Fitting a nanobody to ribosomal protein bL17

This site on bL17, a large ribosomal subunit protein from Actinomycetota, poses a mixed chemical problem. Acidic and basic side chains lie among aromatic rings and a proline, spread over helices and loops, so a binder must cover nonpolar surface without leaving polar groups unpaired. Every structure and outcome here is computed, and no binding has been measured.

Target sequence: MVIPKKGRRFGGSSSKQKAIMRNLVVSLFENGKIKTTLPKAKYLRSFVDKLITMAKKDNLAARRNCIRLLGNTKAVQKLFNKIAPGMYERSSGFTRIVKYKNRSGDGAELVIMELLVK

Starting nanobody: QVQLQESGGGLVQAGGSLRLSCAASGTTSSINSMGWYRQAPGKERELVAGIYSTGRTFYADSVKSRFTISRDNAKNTVYLQMNSLKPEDTAVYYCAALLLENLRRPYWGQGTQVTVSS

A model of the two together, with the target as the first chain:
């Protein structure tokens, strides 16, 4: 279960929420870090953990599943070719969340979420 | 349960070559991937190379083009051919295996010393 039904909603419908999460993960994989709100970062952590763990298998079924979940072939290529190999030894803790500031206007807590790739 | 036995380490002059072997025994049918890590004194253990059951390989940038990982599927043995060795390659080399049942926690061998004299 990658996207839970209960709790926080980010942007509207379930399909819109999934698209927002997918885009954030794609950006995280492309750039190594993203700025986002704390609730989104916490939600993304389990999804990212699942994707990285699946990518350690490096078989066709796992690649197809990651493509289905993420909807972005280039991001999945980077996941399988660069990110997962760089984390081969890690058992958990693939990301770090660091407080950055509060957004003016609504006061939302902003964080930097980073991949812990060495 | 998997046991890993490394062999082939030793002392070699810079520019020379060594071939490491890692034989896996026990419940080897569940091996997803095997690889090599190394640890020099005072440094963190780092990835050297790996090979998936699919045959796809990956390498650390520092050894790319000089080292070649290969696998004998019938023997559940991986080999690391190390060419053009440099003093910086001096380390204890550890074999690692990831099993399908737990892709987060590798099994490790005891290690074999490689020393490259200048």
């Amino acid at each position: 279960m990658v996207i839970p039904k209960k709790g926080r909603r980010f942007g509207g419908s379930s399909s819109k929420q999934k698209a927002i999460m997918r885009n954030l993960v794609v950006s995280l994989f492309e750039n190594g870090k993203i700025k986002t709100t704390l609730p989104k970062a916490k939600y993304l952590r389990s999804f990212v953990d699942k994707l990285i763990t699946m990518a350690k298998k490096d078989n066709l079924a796992a690649r197809r599943n990651c493509i289905r979940l993420l909807g972005n072939t280039k991001a999945v290529q980077k996941l399988f070719n660069k990110i997962a190999p760089g984390m081969y030894e890690r058992s958990s803790g693939f990301t770090r969340i660091v407080k950055y500031k509060n957004r003016s206007g609504d006061g939302a807590e902003l964080v930097i979420m980073e991949l812990l790739v060495k | 349960q998997v046991q890993l036995q490394e062999s082939g380490g030793g002392l070699v002059q810079a520019g020379g070559s060594l071939r490491l072997s890692c034989a896996a025994s026990g419940t080897t049918s569940s091996i997803n991937s095997m690889g090599w890590y190394r640890q020099a004194p005072g440094k963190e253990r780092e990835l050297v190379a790996g090979i998936y059951s699919t045959g796809r390989t990956f390498y650390a940038d520092s050894v790319k083009s000089r080292f070649t990982i290969s696998r004998d599927n019938a023997k559940n043995t991986v080999y690391l051919q190390m060419n053009s060795l440099k003093p910086e390659d001096t380390a204890v080399y550890y074999c690692a295996a990831l099993l399908l049942e737990n892709l987060r926690r590798p099994y490790w061998g005891q290690g074999t010393q490689v020393t490259v004299s200048s």

Numbering is sequential along each chain, with no antibody scheme applied. Each trial is compared with the best design so far, called the parent.

1. In CDR1, N32D puts a charge on an amide that hydrogen-bonds to the backbone of target K56. When it is applied, contact with the target is predicted to weaken. No reliable pose emerges, perhaps because aspartate cannot donate a hydrogen bond as asparagine does.

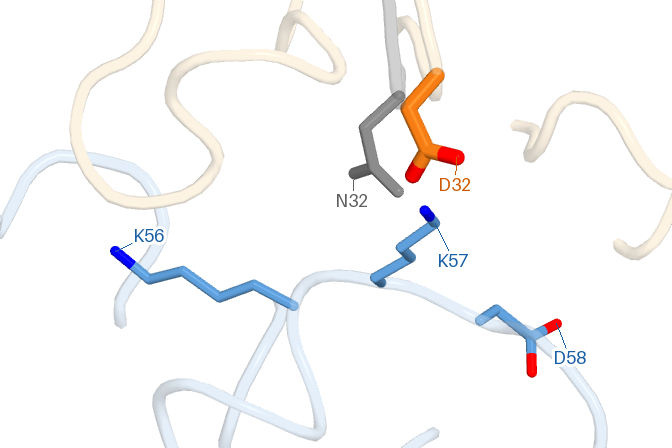
N32D near target K56, K57 and D58, with the old side chain gray, the new one orange and target residues blue. The close-ups each come from a single predicted structure, whose polar contacts are dashed; the description keeps to bonds found in a majority of the models.

2. S33P, Y52R, F58L and L103Y replace residues that contact, respectively, target Y88, D58, the P85/Y88 pair and the K56/K57 pair. Binding is expected to decrease relative to the parent, and the pose is uncertain. Proline cannot reproduce serine's hydrogen bonding, though any of these replacements could be responsible.

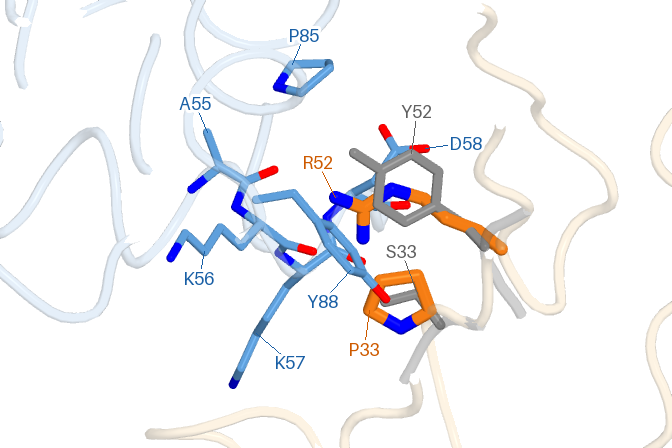
Y52R and S33P, overlaid on the parent's pose, near target D58, P85 and Y88.

3. A97S, L103M and P106G all lie in CDR3, where A97 grazes target Y88, L103 holds K56 and K57, and P106 rests on E89. Should they be made, predicted recognition deteriorates. The complex is poorly defined; glycine may loosen the loop, but its effect is not isolated.

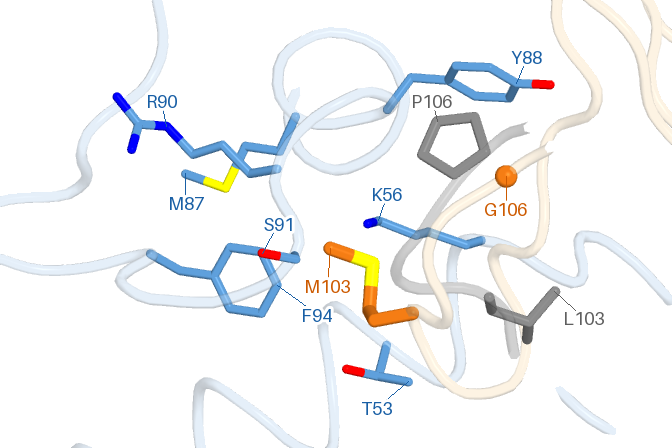
L103M and P106G, overlaid on the parent's pose, near target K56, Y88 and S91.

4. P106A alone removes the CDR3 proline ring lying against target E89. The predicted consequence is stronger binding, and this becomes the parent. Alanine only brushes Y88, and binder S33 loses its backbone hydrogen bond to that tyrosine, so the contacts do not explain the gain.

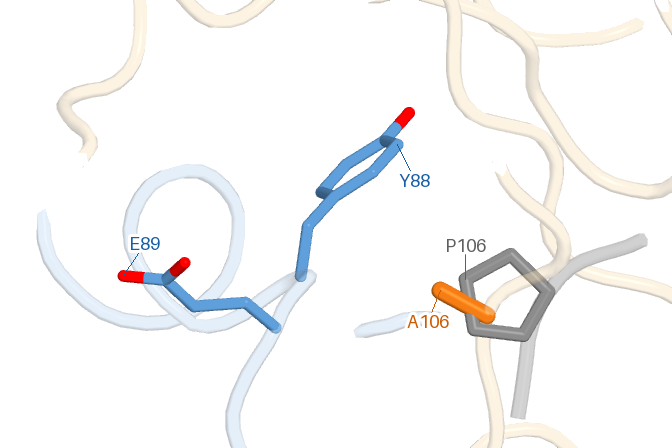
P106A beside target Y88 and E89.

5. N32E and G35M alter CDR1 residues at target K56 and Y88, while R56H and F58L alter CDR2. Binder R56 forms a salt bridge with target D58 but sits near the like charge of R63; F58 covers P85 and Y88. Predicted affinity is diminished versus the parent. With no dependable pose, the cause stays open.

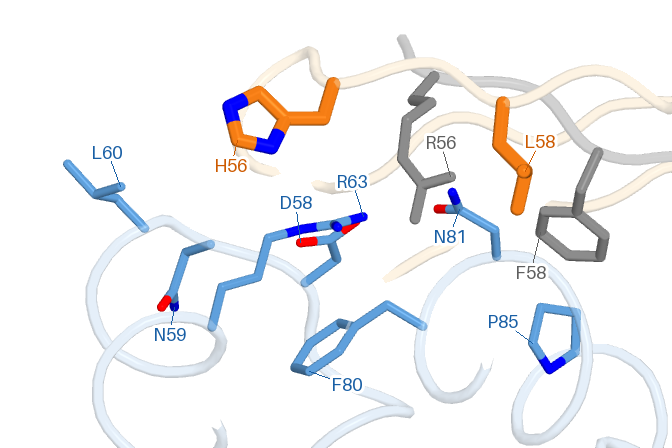
R56H and F58L near target D58, R63, N81 and P85.

6. F58L removes the ring on target P85 and Y88, while R104P and R105S remove CDR3 arginines, the first packed against T53 and S91, the second skimming S91. When they are applied, modelled contact weakens sharply. The binder cannot be placed reliably; lost packing and a proline-constrained loop are both plausible causes.

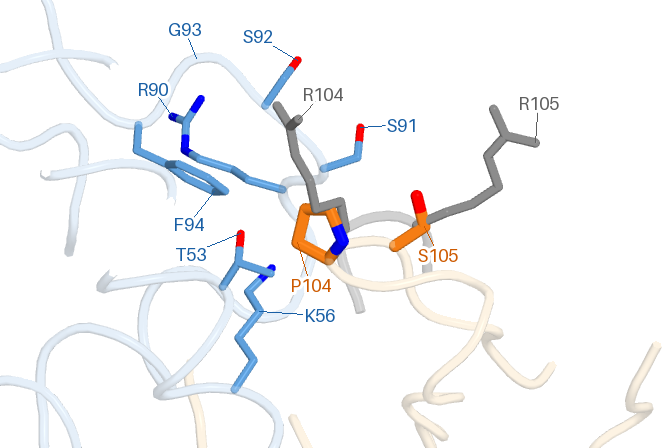
R104P and R105S near target T53, R90 and S91.

7. M34T puts a short, branched side chain at a CDR1 position that hardly reaches target Y88. Binding is expected to fall below the parent's. The pose becomes uncertain, which so marginal a contact does not explain.

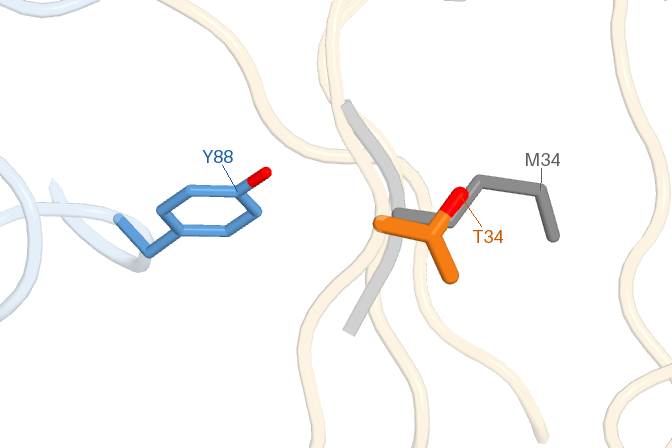
M34T beside target Y88.

8. M34T returns with T54L and L98K. In the parent, T54 in CDR2 hydrogen-bonds to target D58, and L98 in CDR3 leans on K56. With these replacements, predicted recognition improves greatly, and all three are carried forward. The pose shifts: L54 packs on D58 and bonds to it through its own backbone, while K98 lies against Y88 and bonds to the tyrosine's backbone. Binder N32 gains a hydrogen bond to the D58 backbone, framework Y37 bonds to E89, and L47 meets Y88. Lysine plausibly suits this spot by offering a hydrocarbon stem with a donor at its tip, although the gain belongs to the set.

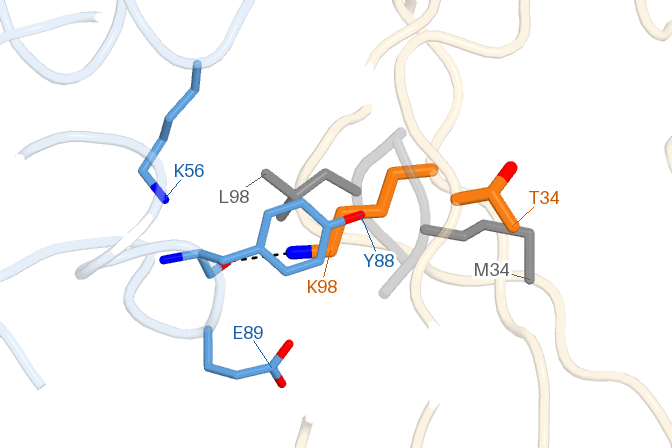
L98K and M34T near target K56, Y88 and E89.

9. Y52L removes a CDR2 ring spanning target D58 and Y88. The computed consequence is much weaker binding. Leucine keeps D58 but misses Y88, binder S53 loses its backbone bond to D58, and L103 leaves K57. In this parent, the ring seems to support contacts beyond its own.

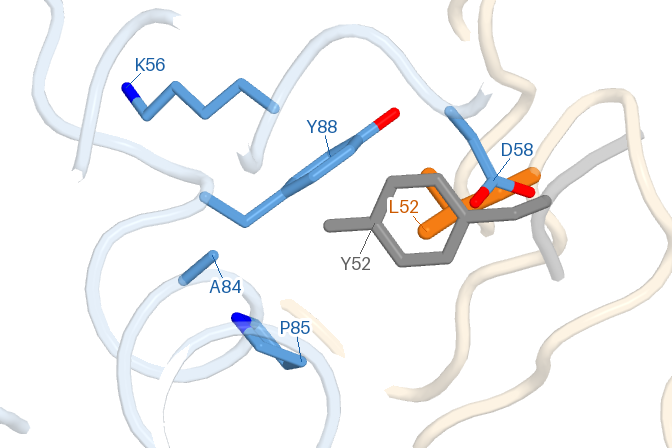
Y52L near target D58, P85 and Y88.

10. T34M restores methionine at the edge of target Y88, alongside Y52F, S53R and L54S. Y52 spans D58 and Y88, while S53 and L54 bond to D58 through their backbones. Predicted affinity drops far below the parent's. F52 keeps its packing and adds P85, but R53 scarcely reaches D58, and S54 offers a hydrogen bond without leucine's packing. Losing the backbone grip on D58 may be the main cost.

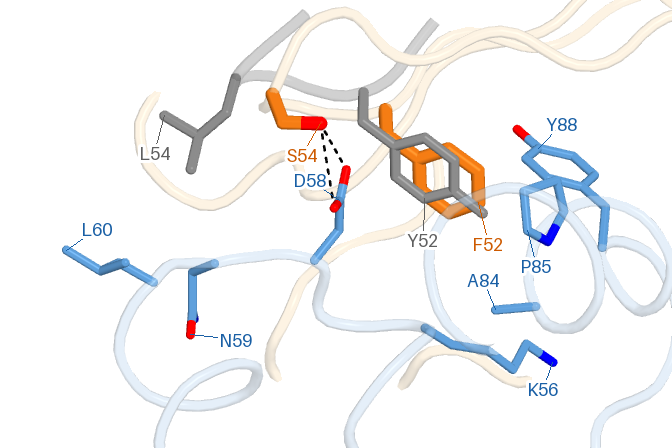
Y52F and L54S near target D58, P85 and Y88.

11. S33F and K98V replace residues that hydrogen-bond to target Y88, while S53N and L54H alter the stretch holding D58. When they are applied, contact is predicted to weaken severely. No credible pose remains, possibly because neither new side chain at Y88 can supply the old hydrogen bonds.

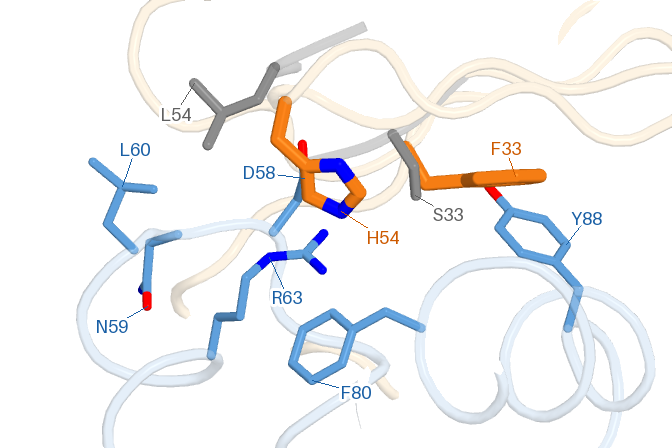
L54H and S33F, overlaid on the parent's pose, near target D58, L60 and Y88.

12. T34R, Y52E, L54F and L103A change residues that respectively brush target Y88, span D58 and Y88, hold D58, and cover K56 and K57. Binding is expected to decrease steeply. The placement is unreliable; glutamate could repel D58 and alanine offers little packing, but neither is tested alone.

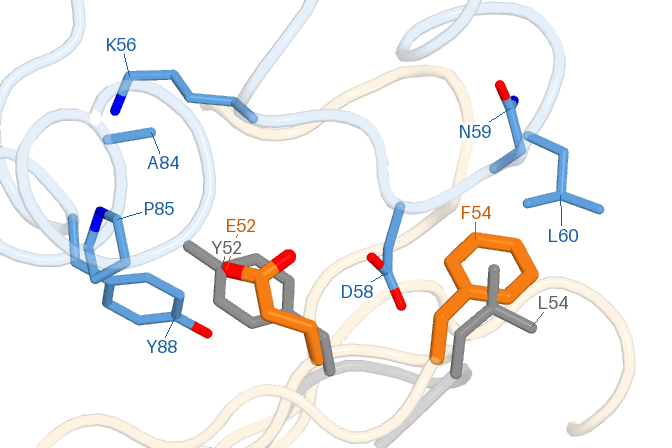
L54F and Y52E, overlaid on the parent's pose, near target D58, L60 and Y88.

13. S29F changes a CDR1 residue without lasting target contact, and Y52L again removes the ring on target D58 and Y88. With them come R56T, replacing the arginine that pairs with D58 and bonds to the A55 and F80 backbones near R63, and L100Q, where CDR3 grazes K57. Predicted recognition improves, and all four enter the parent. L52 now reaches both D58 and Y88, T56 rests on N81, and F29 still finds no steady partner. Q100 and N32 bond to the K57 backbone, N32 giving up D58, while L54 gains packing on L60. New backbone bonds and relief from R63's charge may outweigh the lost salt bridge. Leucine's value at 52 evidently depends on its surroundings.

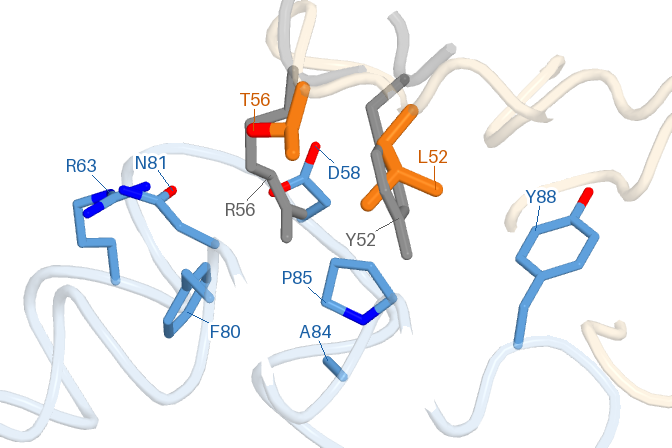
R56T and Y52L near target D58, R63, N81 and Y88.

14. L52V shortens the side chain between target D58 and Y88. The predicted consequence is greatly weakened binding. Valine touches only D58, binder S53 loses its hold on D58, and N32 loses its bond to K57, although Q100 adds a backbone bond there. Valine is probably too short to bridge the gap.

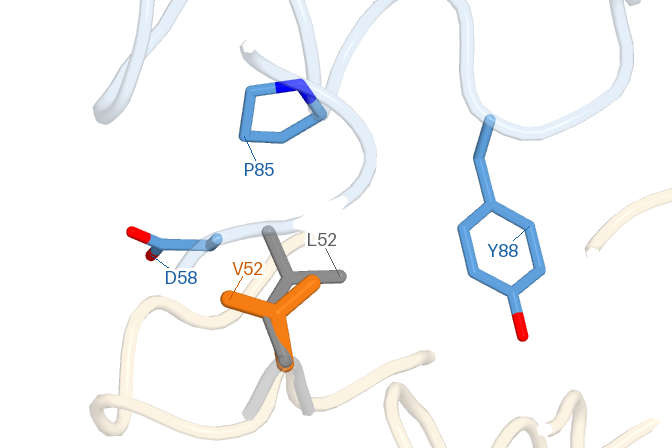
L52V near target D58, P85 and Y88.

15. N32H and L103Q replace the amide and leucine holding target K56 and K57. In CDR2, G55A enlarges a glycine at the fringe of D58, and T56V removes the hydroxyl from the residue on N81. Modelled affinity is greatly diminished, with no trustworthy pose. Disturbing hydrogen bonding and packing together at the lysines is one possible reason.

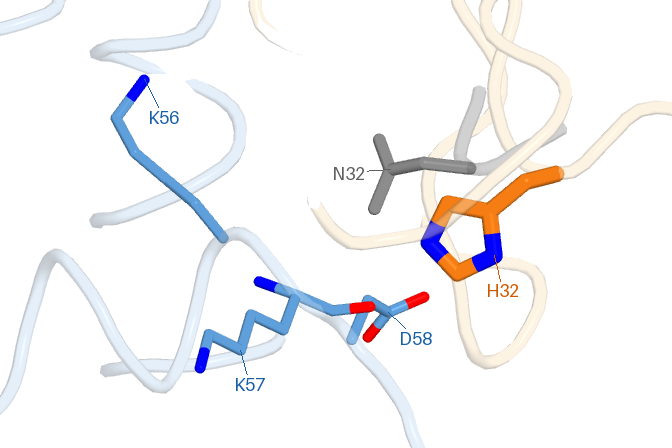
N32H, overlaid on the parent's pose, near target K56, K57 and D58.

16. S33N, T34R, L52Y and L103F enlarge residues that respectively bond to target Y88, brush it, bridge it to D58, and cover K56 and K57. When they are applied, contact is expected to weaken markedly. Y52 adds K56, P85 and a bond to the A84 backbone, F103 adds T53, and N33 bonds to the K56 backbone in place of Y88. Yet N32 loses its bonds to the lysines, and S53 its bond to D58. The added bulk may displace polar contacts worth more than it brings.

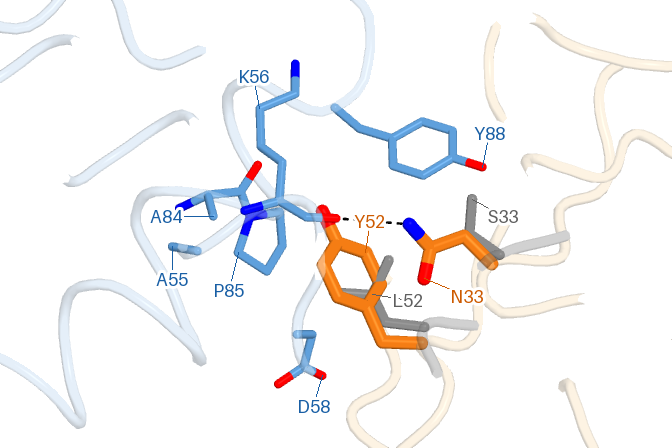
L52Y and S33N near target K56, D58, A84 and Y88.

17. T34Y, L52Y and T56V replace the threonine skimming target Y88, the leucine between D58 and Y88, and the threonine on N81. Binding is expected to fall far below the parent's. Y52 again packs broadly and Y34 bonds to Y88 through its backbone, but V56 makes only glancing contacts. N32 again releases the lysines, and S33 loses its bond to Y88, suggesting a similarly costly exchange.

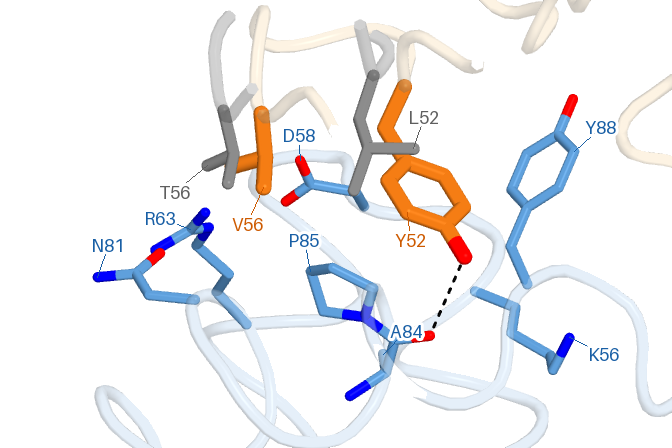
L52Y and T56V near target D58, N81, A84 and Y88.

18. S33H and K98R replace hydrogen-bonding partners of target Y88, F58V removes the ring on P85 and Y88, and T56I enlarges the residue on N81. Predicted recognition deteriorates badly. The pose is unresolved, perhaps because so much changes around Y88 at once.

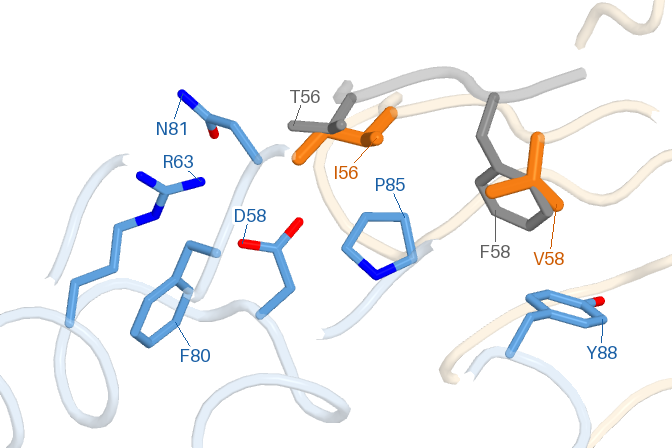
T56I and F58V near target N81, P85 and Y88.

The best design comes from trial 13 and carries S29F, M34T, Y52L, T54L, R56T, L98K, L100Q and P106A. It is predicted to bind far better than the start, with a confidently modelled interface.

Final nanobody: QVQLQESGGGLVQAGGSLRLSCAASGTTFSINSTGWYRQAPGKERELVAGILSLGTTFYADSVKSRFTISRDNAKNTVYLQMNSLKPEDTAVYYCAAKLQENLRRAYWGQGTQVTVSS

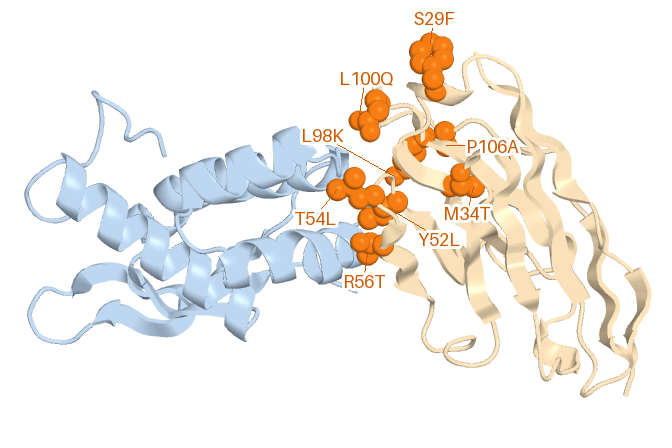
The final complex, with the target pale blue, the binder pale orange and side chains that differ from the start shown as orange spheres.

The predictions favor a binder that holds target Y88, D58 and the K56/K57 backbone together. Around Y88, they favor a small hydroxyl at binder position 33, an aromatic ring at 58 that also covers P85, and lysine at 98, with framework Y37 and L47 against E89. Target D58 is held by the backbones of S53 and L54, with leucine packing alongside and no salt bridge required. Position 52 needs enough reach to span D58 and Y88, supplied by tyrosine earlier and leucine in the final setting. The target lysines take backbone hydrogen bonds from amides at 32 and 100 and packing from L103, while a small, neutral T56 sits on N81.

Many of these preferences come from combined replacements and remain provisional. The predictions argue against an acid at 32, a side chain too short at 52, and extra bulk that gains packing at the expense of the hydrogen bonds made by N32, S33 and S53.